The target was a phage tail protein from Rodentibacter pneumotropicus, or possibly one domain of it: MIQTYFIEFNDIFGTNSGLGGYGQKQLTWATSFIGKPIVFGSITTSLEDYHDAGVNILTKSTNTTLYWYNYEHGHPNQGLSRLQFLAIGRWK

The starting design was a minibinder of 86 residues: GLEDFSDYRLPNANPEINEKRAKAILKRYKSYMPDVDLEKDLKLIEKSKYVFKYSTTDKKGRKYIVDVTFKPNGNILVVIIRLDDD

Backbone model:
Amino acid sequence: MIQTYFIEFNDIFGTNSGLGGYGQKQLTWATSFIGKPIVFGSITTSLEDYHDAGVNILTKSTNTTLYWYNYEHGHPNQGLSRLQFLAIGRWK
Amino acid sequence: GLEDFSDYRLPNANPEINEKRAKAILKRYKSYMPDVDLEKDLKLIEKSKYVFKYSTTDKKGRKYIVDVTFKPNGNILVVIIRLDDD
Repeated sequence: MIQTYFIEFNDIFGTNSGLGGYGQKQLTWATSFIGKPIVFGSITTSLEDYHDAGVNILTKSTNTTLYWYNYEHGHPNQGLSRLQFLAIGRWK
Repeated sequence: GLEDFSDYRLPNANPEINEKRAKAILKRYKSYMPDVDLEKDLKLIEKSKYVFKYSTTDKKGRKYIVDVTFKPNGNILVVIIRLDDD
């Protein structure tokens, strides 16, 4: 099974709450895996010339739940953005 | 790209408008379902005011579950699940 998650959002990066903030985030997979999936994560943003953005997937992530941080270390600014997760694993 | 987020806004109270938006959003994600005819092959399997779930099979027999959710805060969730037999 492959699950691809896309989360489109328009937050201020950096100090604010929400998906643009520095806080730990989580999601529940739409279909549970039977074991911990392989997960790739990335973020894309409309913010001009920002190159210090990324996603850190936490080792505490499970077959049911993804935990991550995302960050942007440029100037705080609001921008159209997308979190992107690709998860690969068995579902039965 | 990110300019395709021009549809990013609060969900409409009318679910017919939201479904039209959901299908337009899925066209932006066509490359993740390359052998699916988004005009002909999507079967709506769940519809609410804010959630639109489809099943489809591509020309190569791959089965998908596709979900578009409009969040109250204006966020848009797209989930593309490819189900493998084993």

The site centred on the target's N-terminal strand, Met1 to Phe9. The binder's strand 4 ran antiparallel to it, with backbone hydrogen bonds to target Ile2, Thr4, Phe6 and Glu8, while binder helix 1 and the N-terminal loop added side-chain contacts. All structures and effects on binding described here were computed, and are at best reasonable estimates, since nothing was measured. Each mutant was built on and compared with the best design so far, called the reference. Edited residues always belong to the binder.

The first mutant was I76V+D86N. Ile76, in strand 4, lay against target Glu8, and the terminal Asp86 grazed target Arg90 and Lys92. Predicted affinity was essentially unchanged, and the starting design remained the reference. Val76 lost the side-chain contact but kept the backbone bond, suggesting that the latter mattered more. Asn86 stayed clear of the target.

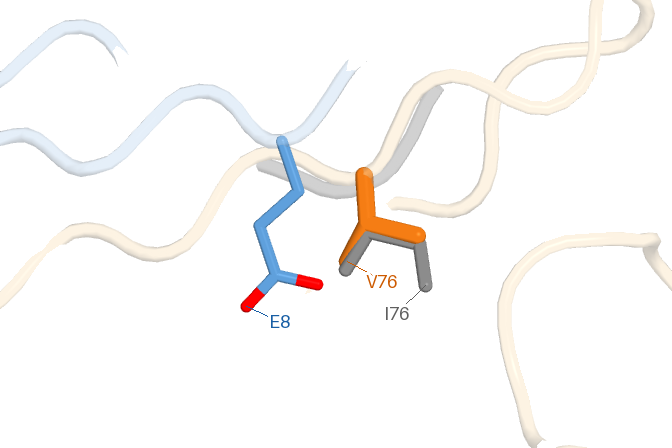
I76V beside target Glu8, with the old side chain gray, the new one orange and target residues blue. These views use one predicted model apiece and draw its polar contacts as dashes; the discussion ignores those that don't recur across predictions.

P15L+Y32A changed Pro15, a loop residue outside the interface, and Tyr32, which rested on target Phe6 from helix 1. Predicted affinity increased, and this mutant became the reference. Neither new residue held a contact with the target, and binder Leu2 let go of target Thr44, Thr45 and Ser81. The contacts did not explain the gain, although the ring at position 32 was evidently dispensable.

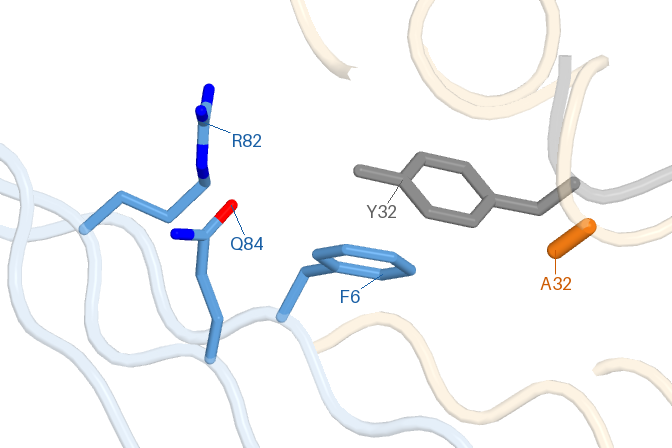
Y32A with target Phe6, Arg82 and Gln84.

In F5L+R28M+L77A, the replaced residues were loop Phe5, then against target Thr45 and Ser46; helical Arg28, salt-bridged to target Glu8; and Leu77, which met target Ile7 from strand 4. The mutant was a poorer predicted binder and was dropped. Leu5 moved to target Ile7, while Met28 and Ala77 only brushed the target. Losing the charge pair and the nonpolar bulk at position 77 could both have contributed.

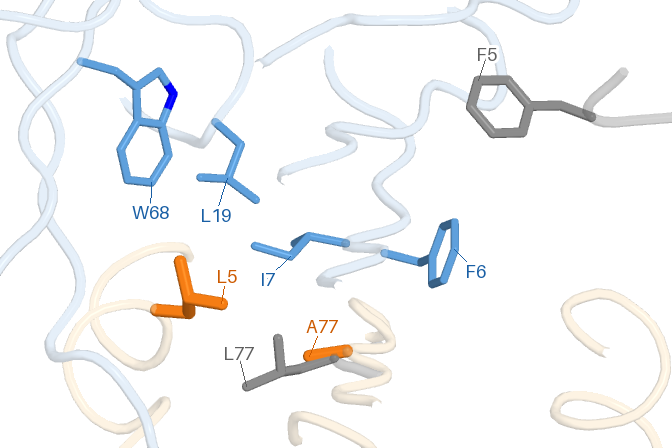
F5L and L77A, superposed, with target Phe6, Ile7, Leu19 and Trp68.

Next came Y29G+V66I+I76L. Tyr29, in helix 1, touched target Phe6 and Arg82 and hydrogen-bonded to target Glu8. Val66, in strand 3, made no contact, and Ile76 adjoined target Glu8. Predicted affinity decreased, so the reference stood. Leu76 preserved the old contacts and Ile66 added none, but Gly29 hardly reached the target. The likeliest cause was the missing tyrosine, especially as glycine also tends to weaken helices.

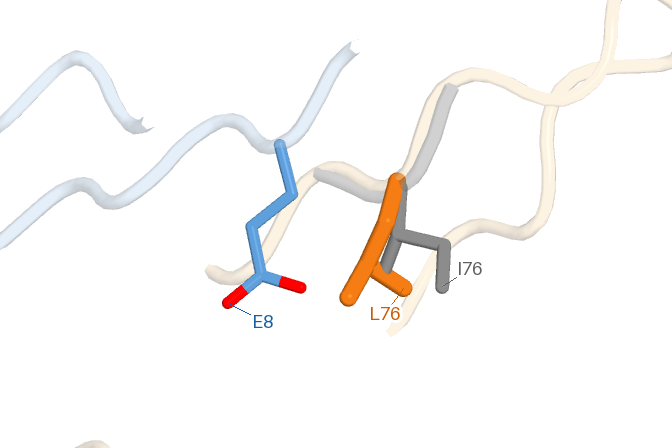
I76L beside target Glu8.

I76V+L77M+I81M was confined to strand 4, where Ile76 faced target Glu8, Leu77 faced target Ile7, and Ile81 covered target Met1 and Gln3. The score hardly moved, and the edits were not kept. Val76 again retained only its backbone bond, while Met77 additionally reached target Tyr5 and Met81 reached target Thr31. These flexible nonpolar chains apparently fitted without offering a net advantage.

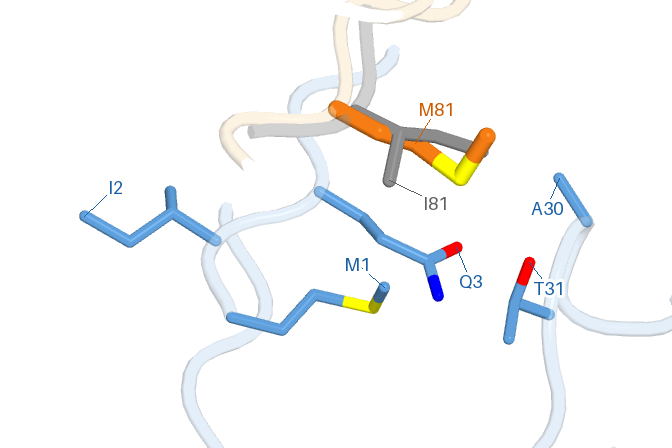
I81M with target Met1, Gln3 and Thr31.

Y8F+R28E+V78L altered loop Tyr8, next to target Leu80; Arg28, the partner of target Glu8; and Val78, which met target Phe6 through both backbone and side chain. Predicted affinity fell sharply, and the mutant was rejected. The binder sat differently: Phe8 spread across target Thr44, Leu80 and Arg82, Glu28 touched nothing, and Leu78 abandoned the backbone bond for contacts with target Tyr5 and Ala30. Binder Tyr29 also left its partners. Charge repulsion at position 28 and the loss of a strand-favouring, β-branched residue at 78 were both plausible causes.

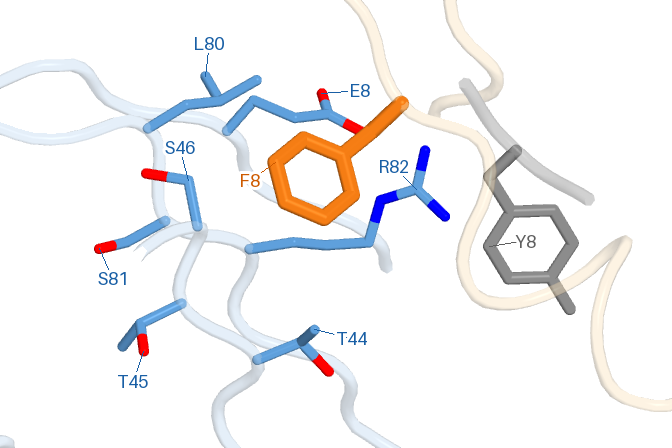
Y8F, superposed, with target Thr44, Leu80 and Arg82.

Y8M+N75D+V78A revisited Tyr8 and Val78, beside target Leu80 and Phe6 respectively, and included Asn75, which touched target Phe9 from the start of strand 4. It was far inferior by the score and was discarded. In a displaced complex, Met8 made only glancing contacts and Ala78 lay by target Tyr5 without its backbone bond. Asp75 paired with target Arg82 but came close to the like-charged target Glu8, which lost its bridge to binder Arg28. The added acid or the smaller residue at 78 may have unsettled the strand pairing.

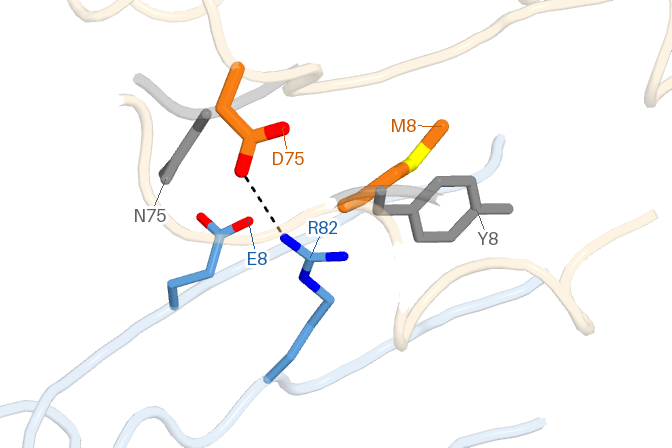
Y8M and N75D, superposed, with target Glu8 and Arg82.

L2D+F5M+N75L replaced Leu2, by then free of the target; Phe5, against target Thr45 and Ser46; and Asn75, against target Phe9. This was a poorer predicted binder, and it was set aside. Leu75 kept the old contact and added target Leu19, but neither Asp2 nor Met5 engaged the target. Losing the aromatic contact in the loop may have outweighed that addition.

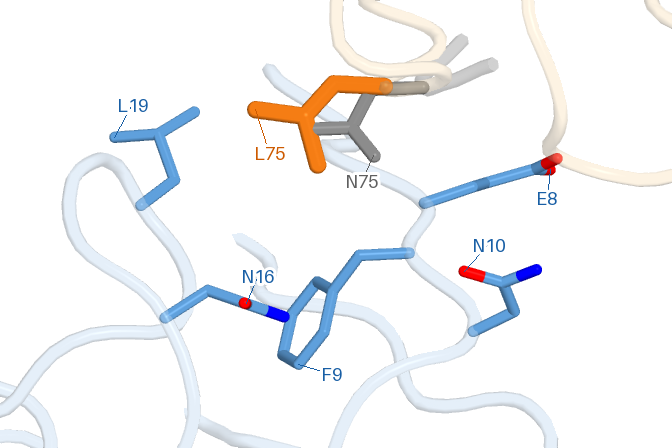
N75L with target Phe9 and Leu19.

L2I+I81D combined an edit at the unengaged Leu2 with one at Ile81, over target Met1 and Gln3. Predicted affinity decreased, and neither edit was retained. Ile2 of the binder made no contact, whereas Asp81 kept both neighbours and hydrogen-bonded to target Gln3 and Thr31. Those bonds probably failed to repay the cost of drawing a carboxylate out of water and against a methionine.

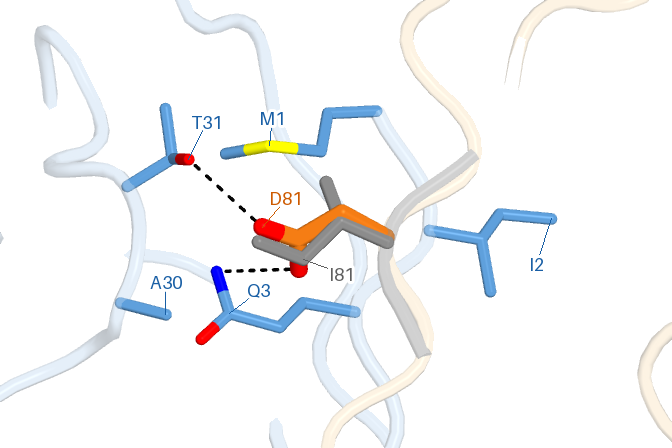
I81D with target Met1, Gln3 and Thr31.

In I76V+I80K+D86E, Ile76 and Ile80 had been backbone-bonded to target Glu8 and Thr4, while Asp86 had formed a salt bridge with target Arg90 and touched target Lys92. The mutant ranked far below the reference and was abandoned. It could not be placed reliably on the target, so no new contacts could be assigned. As I76V had been tolerated before and D86E was conservative, suspicion fell on the lysine, which put a charge in a largely nonpolar strand.

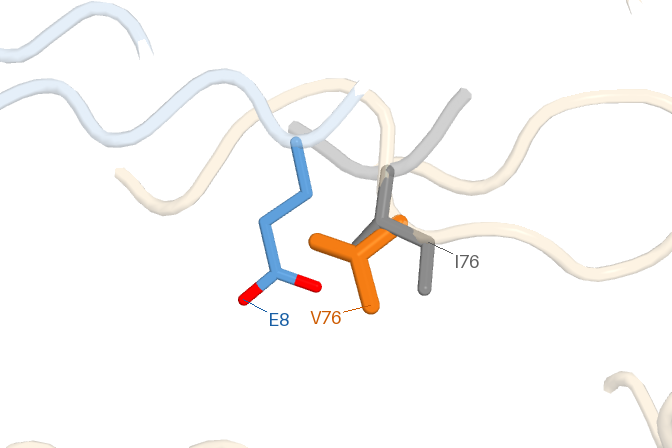
I76V drawn on the reference complex beside target Glu8.

N73D+V78A+R82A involved Asn73, a loop residue without contacts, and two strand 4 residues, Val78 and Arg82, paired with target Phe6 and Ile2. The decrease in predicted affinity was large, and the reference was kept. The binder moved, and both positions lost their backbone bonds. Ala78 skimmed target Thr4, Tyr5 and Ala30, Ala82 met target Met1 and Trp91, and Asp73 remained unengaged. Alanine favours strands only weakly, which may have let the pairing slip.

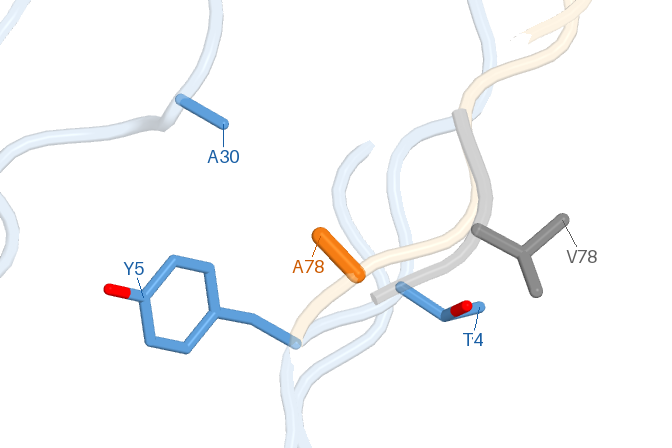
V78A, superposed, with target Thr4, Tyr5 and Ala30.

R28M+Y29F+R82L removed both helix 1 groups that bonded to target Glu8, the Arg28 guanidinium and the Tyr29 hydroxyl, together with the Arg82 side chain beside target Ile2. It proved a much poorer predicted binder and was not adopted. Although the binder's position changed, Phe29 still touched target Phe6 and Arg82, and Leu82 stayed paired with target Ile2. Met28 made no contact, and binder Asp84 lost its bond to target Trp91. Depriving the target's Glu8 carboxylate of these partners was the most likely penalty.

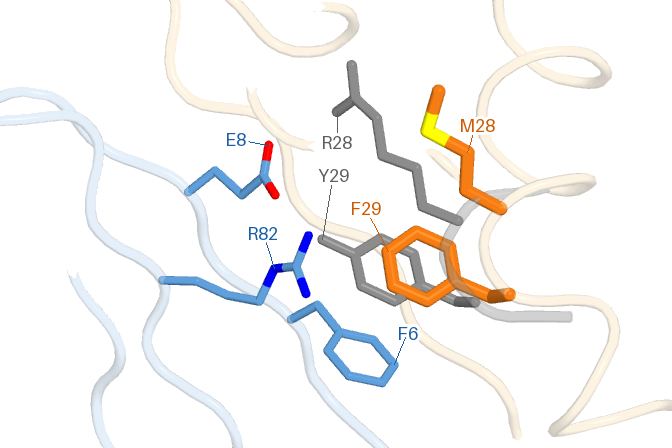
Y29F and R28M with target Phe6, Glu8 and Arg82.

V51T+I81V+L83F changed Val51, away from the target in strand 2; Ile81, on target Met1 and Gln3; and Leu83, against target Met1 and Trp91 at the end of strand 4. The mutant was superior by the score, and all three edits entered the reference. Thr51 made no contact, and Val81 and Phe83 kept their predecessors' partners. An aromatic ring may have suited the methionine and tryptophan better, but no edit was tested alone.

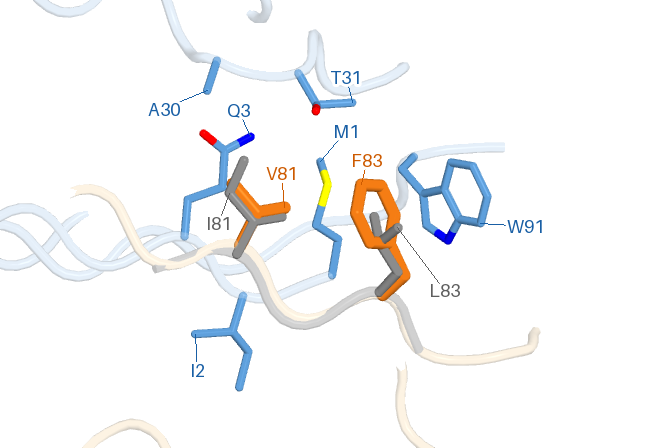
I81V and L83F with target Met1, Gln3 and Trp91.

V79F+V81L enlarged two strand 4 valines, Val79 on target Tyr5 and Val81 on target Met1 and Gln3. Predicted affinity dropped steeply, so both valines stayed. Leu81 kept the same neighbours, but Phe79 extended across target Gln3 to Tyr5, Trp29 and Ala30, and the binder was displaced. Since isoleucine and methionine had fitted at 81, crowding by the new ring was the more probable cause.

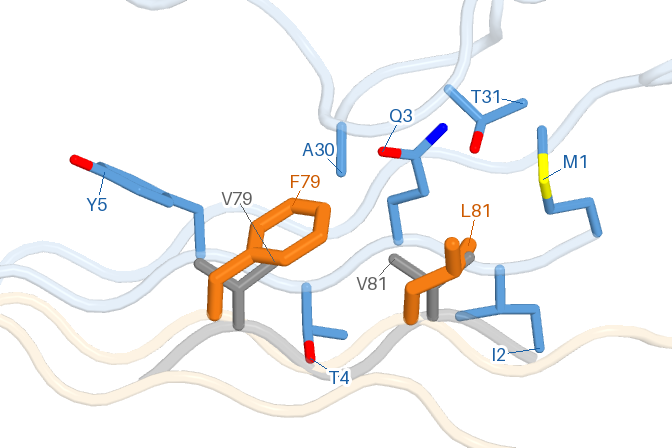
V81L and V79F with target Met1, Gln3, Tyr5 and Ala30.

L10K+D67T+L77W replaced loop Leu10, which touched target Asn10; Asp67, outside the interface in strand 3; and Leu77, on target Ile7. The result was a better predicted binder, which became the reference. Trp77 spanned target Ile7 and Leu27, and binder Ala32 and Ile80 now met target Phe6. Lys10 kept only a faint contact and Thr67 had none. Wider coverage of a hydrophobic patch by the indole offered the simplest explanation, though the other edits may have helped.

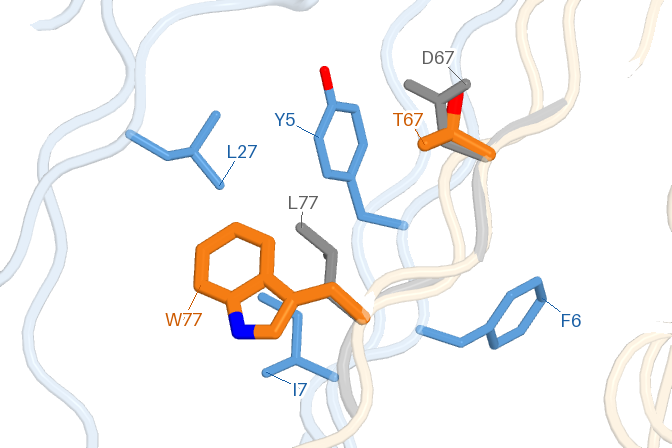
L77W and D67T with target Ile7 and Leu27.

K10R+R28K+F83Y made conservative exchanges at Lys10, which grazed target Asn10; Arg28, bridged to target Glu8; and Phe83, against target Met1 and Trp91. Predicted affinity held steady, and the reference was unchanged. Arg10 made no contact, Lys28 preserved the salt bridge, and Tyr83 added a hydrogen bond to target Thr31 without evident benefit. Either positive side chain seemed adequate at position 28.

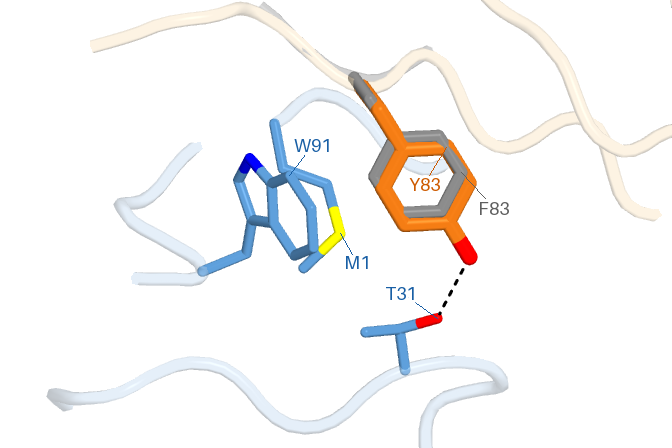
F83Y with target Met1, Thr31 and Trp91.

R28L+V81H substituted Arg28, again opposite target Glu8, and Val81, over target Met1 and Gln3. It was markedly inferior by the score and was rejected. Leu28 lost touch with the target. His81 left target Met1, hydrogen-bonding to target Gln3 and the backbone of target Thr4 and Ala30, while binder Phe83 parted from target Trp91. The broken salt bridge and a polar ring at a position that seemed to prefer aliphatic residues could each have been responsible.

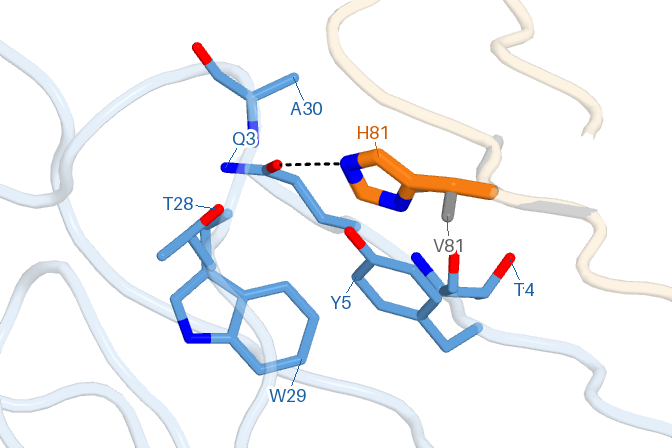
V81H, superposed, with target Gln3, Thr4, Tyr5 and Ala30.

E3D+V78I+I80M altered Glu3, a loop residue without contacts, and Val78 and Ile80, which both touched target Phe6 and were backbone-bonded to target Phe6 and Thr4 respectively. The mutant scored about level with the reference and did not replace it. Asp3 brushed target Arg82, Ile78 additionally reached target Glu8, and Met80 matched the old contacts. Both backbone bonds survived, consistent with a need for β-branching at 78 and a nonpolar chain at 80.

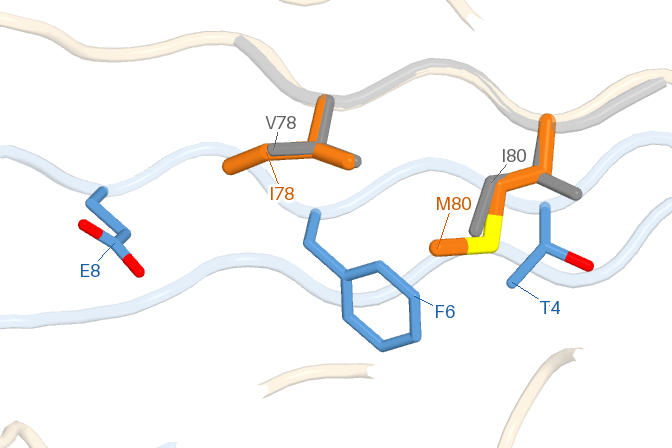
I80M and V78I with target Thr4, Phe6 and Glu8.

The best design overall therefore carried L10K+P15L+Y32A+V51T+D67T+L77W+I81V+L83F. It was a far better predicted binder than the starting design, and its interface was modelled with confidence.

Its sequence was: GLEDFSDYRKPNANLEINEKRAKAILKRYKSAMPDVDLEKDLKLIEKSKYTFKYSTTDKKGRKYIVTVTFKPNGNIWVVIVRFDDD

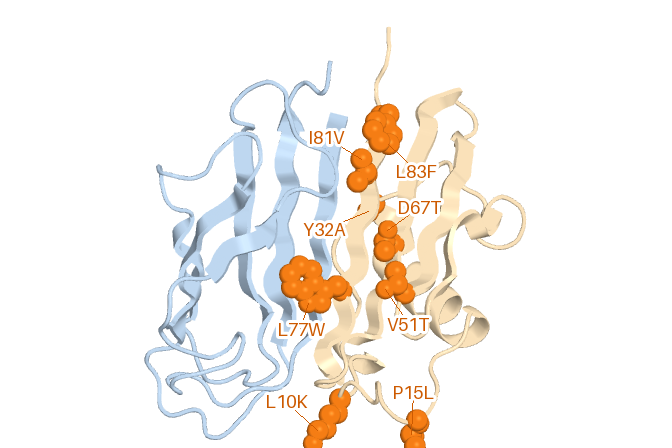
The final complex, with the target pale blue, the binder pale orange and side chains that differ from the start as orange spheres.

Taken together, the predictions favoured a binder that extended the target's sheet, with positions 76, 78, 80 and 82 backbone-bonded to target Glu8, Phe6, Thr4 and Ile2. Valine or isoleucine suited position 78, and isoleucine or methionine suited 80. On the strand's other face, the preferred pattern was tryptophan at 77 over target Ile7 and Leu27, a compact valine at 79 against target Tyr5, an aliphatic residue at 81, and an aromatic ring at 83 against target Met1 and Trp91. From helix 1, target Glu8 was best met by arginine or lysine at 28 and tyrosine at 29, while alanine sufficed at 32.

The changes to avoid, inferred from mutants that all combined several edits, were loss of the positive charge at 28 or the tyrosine at 29, alanine or leucine at 78, a bulky ring at 79, and charged or polar residues at 80 and 81. Extra hydrogen bonds near target Gln3 and Thr31 brought no predicted gain, and mattered less in these models than keeping the strand in register and target Glu8 paired.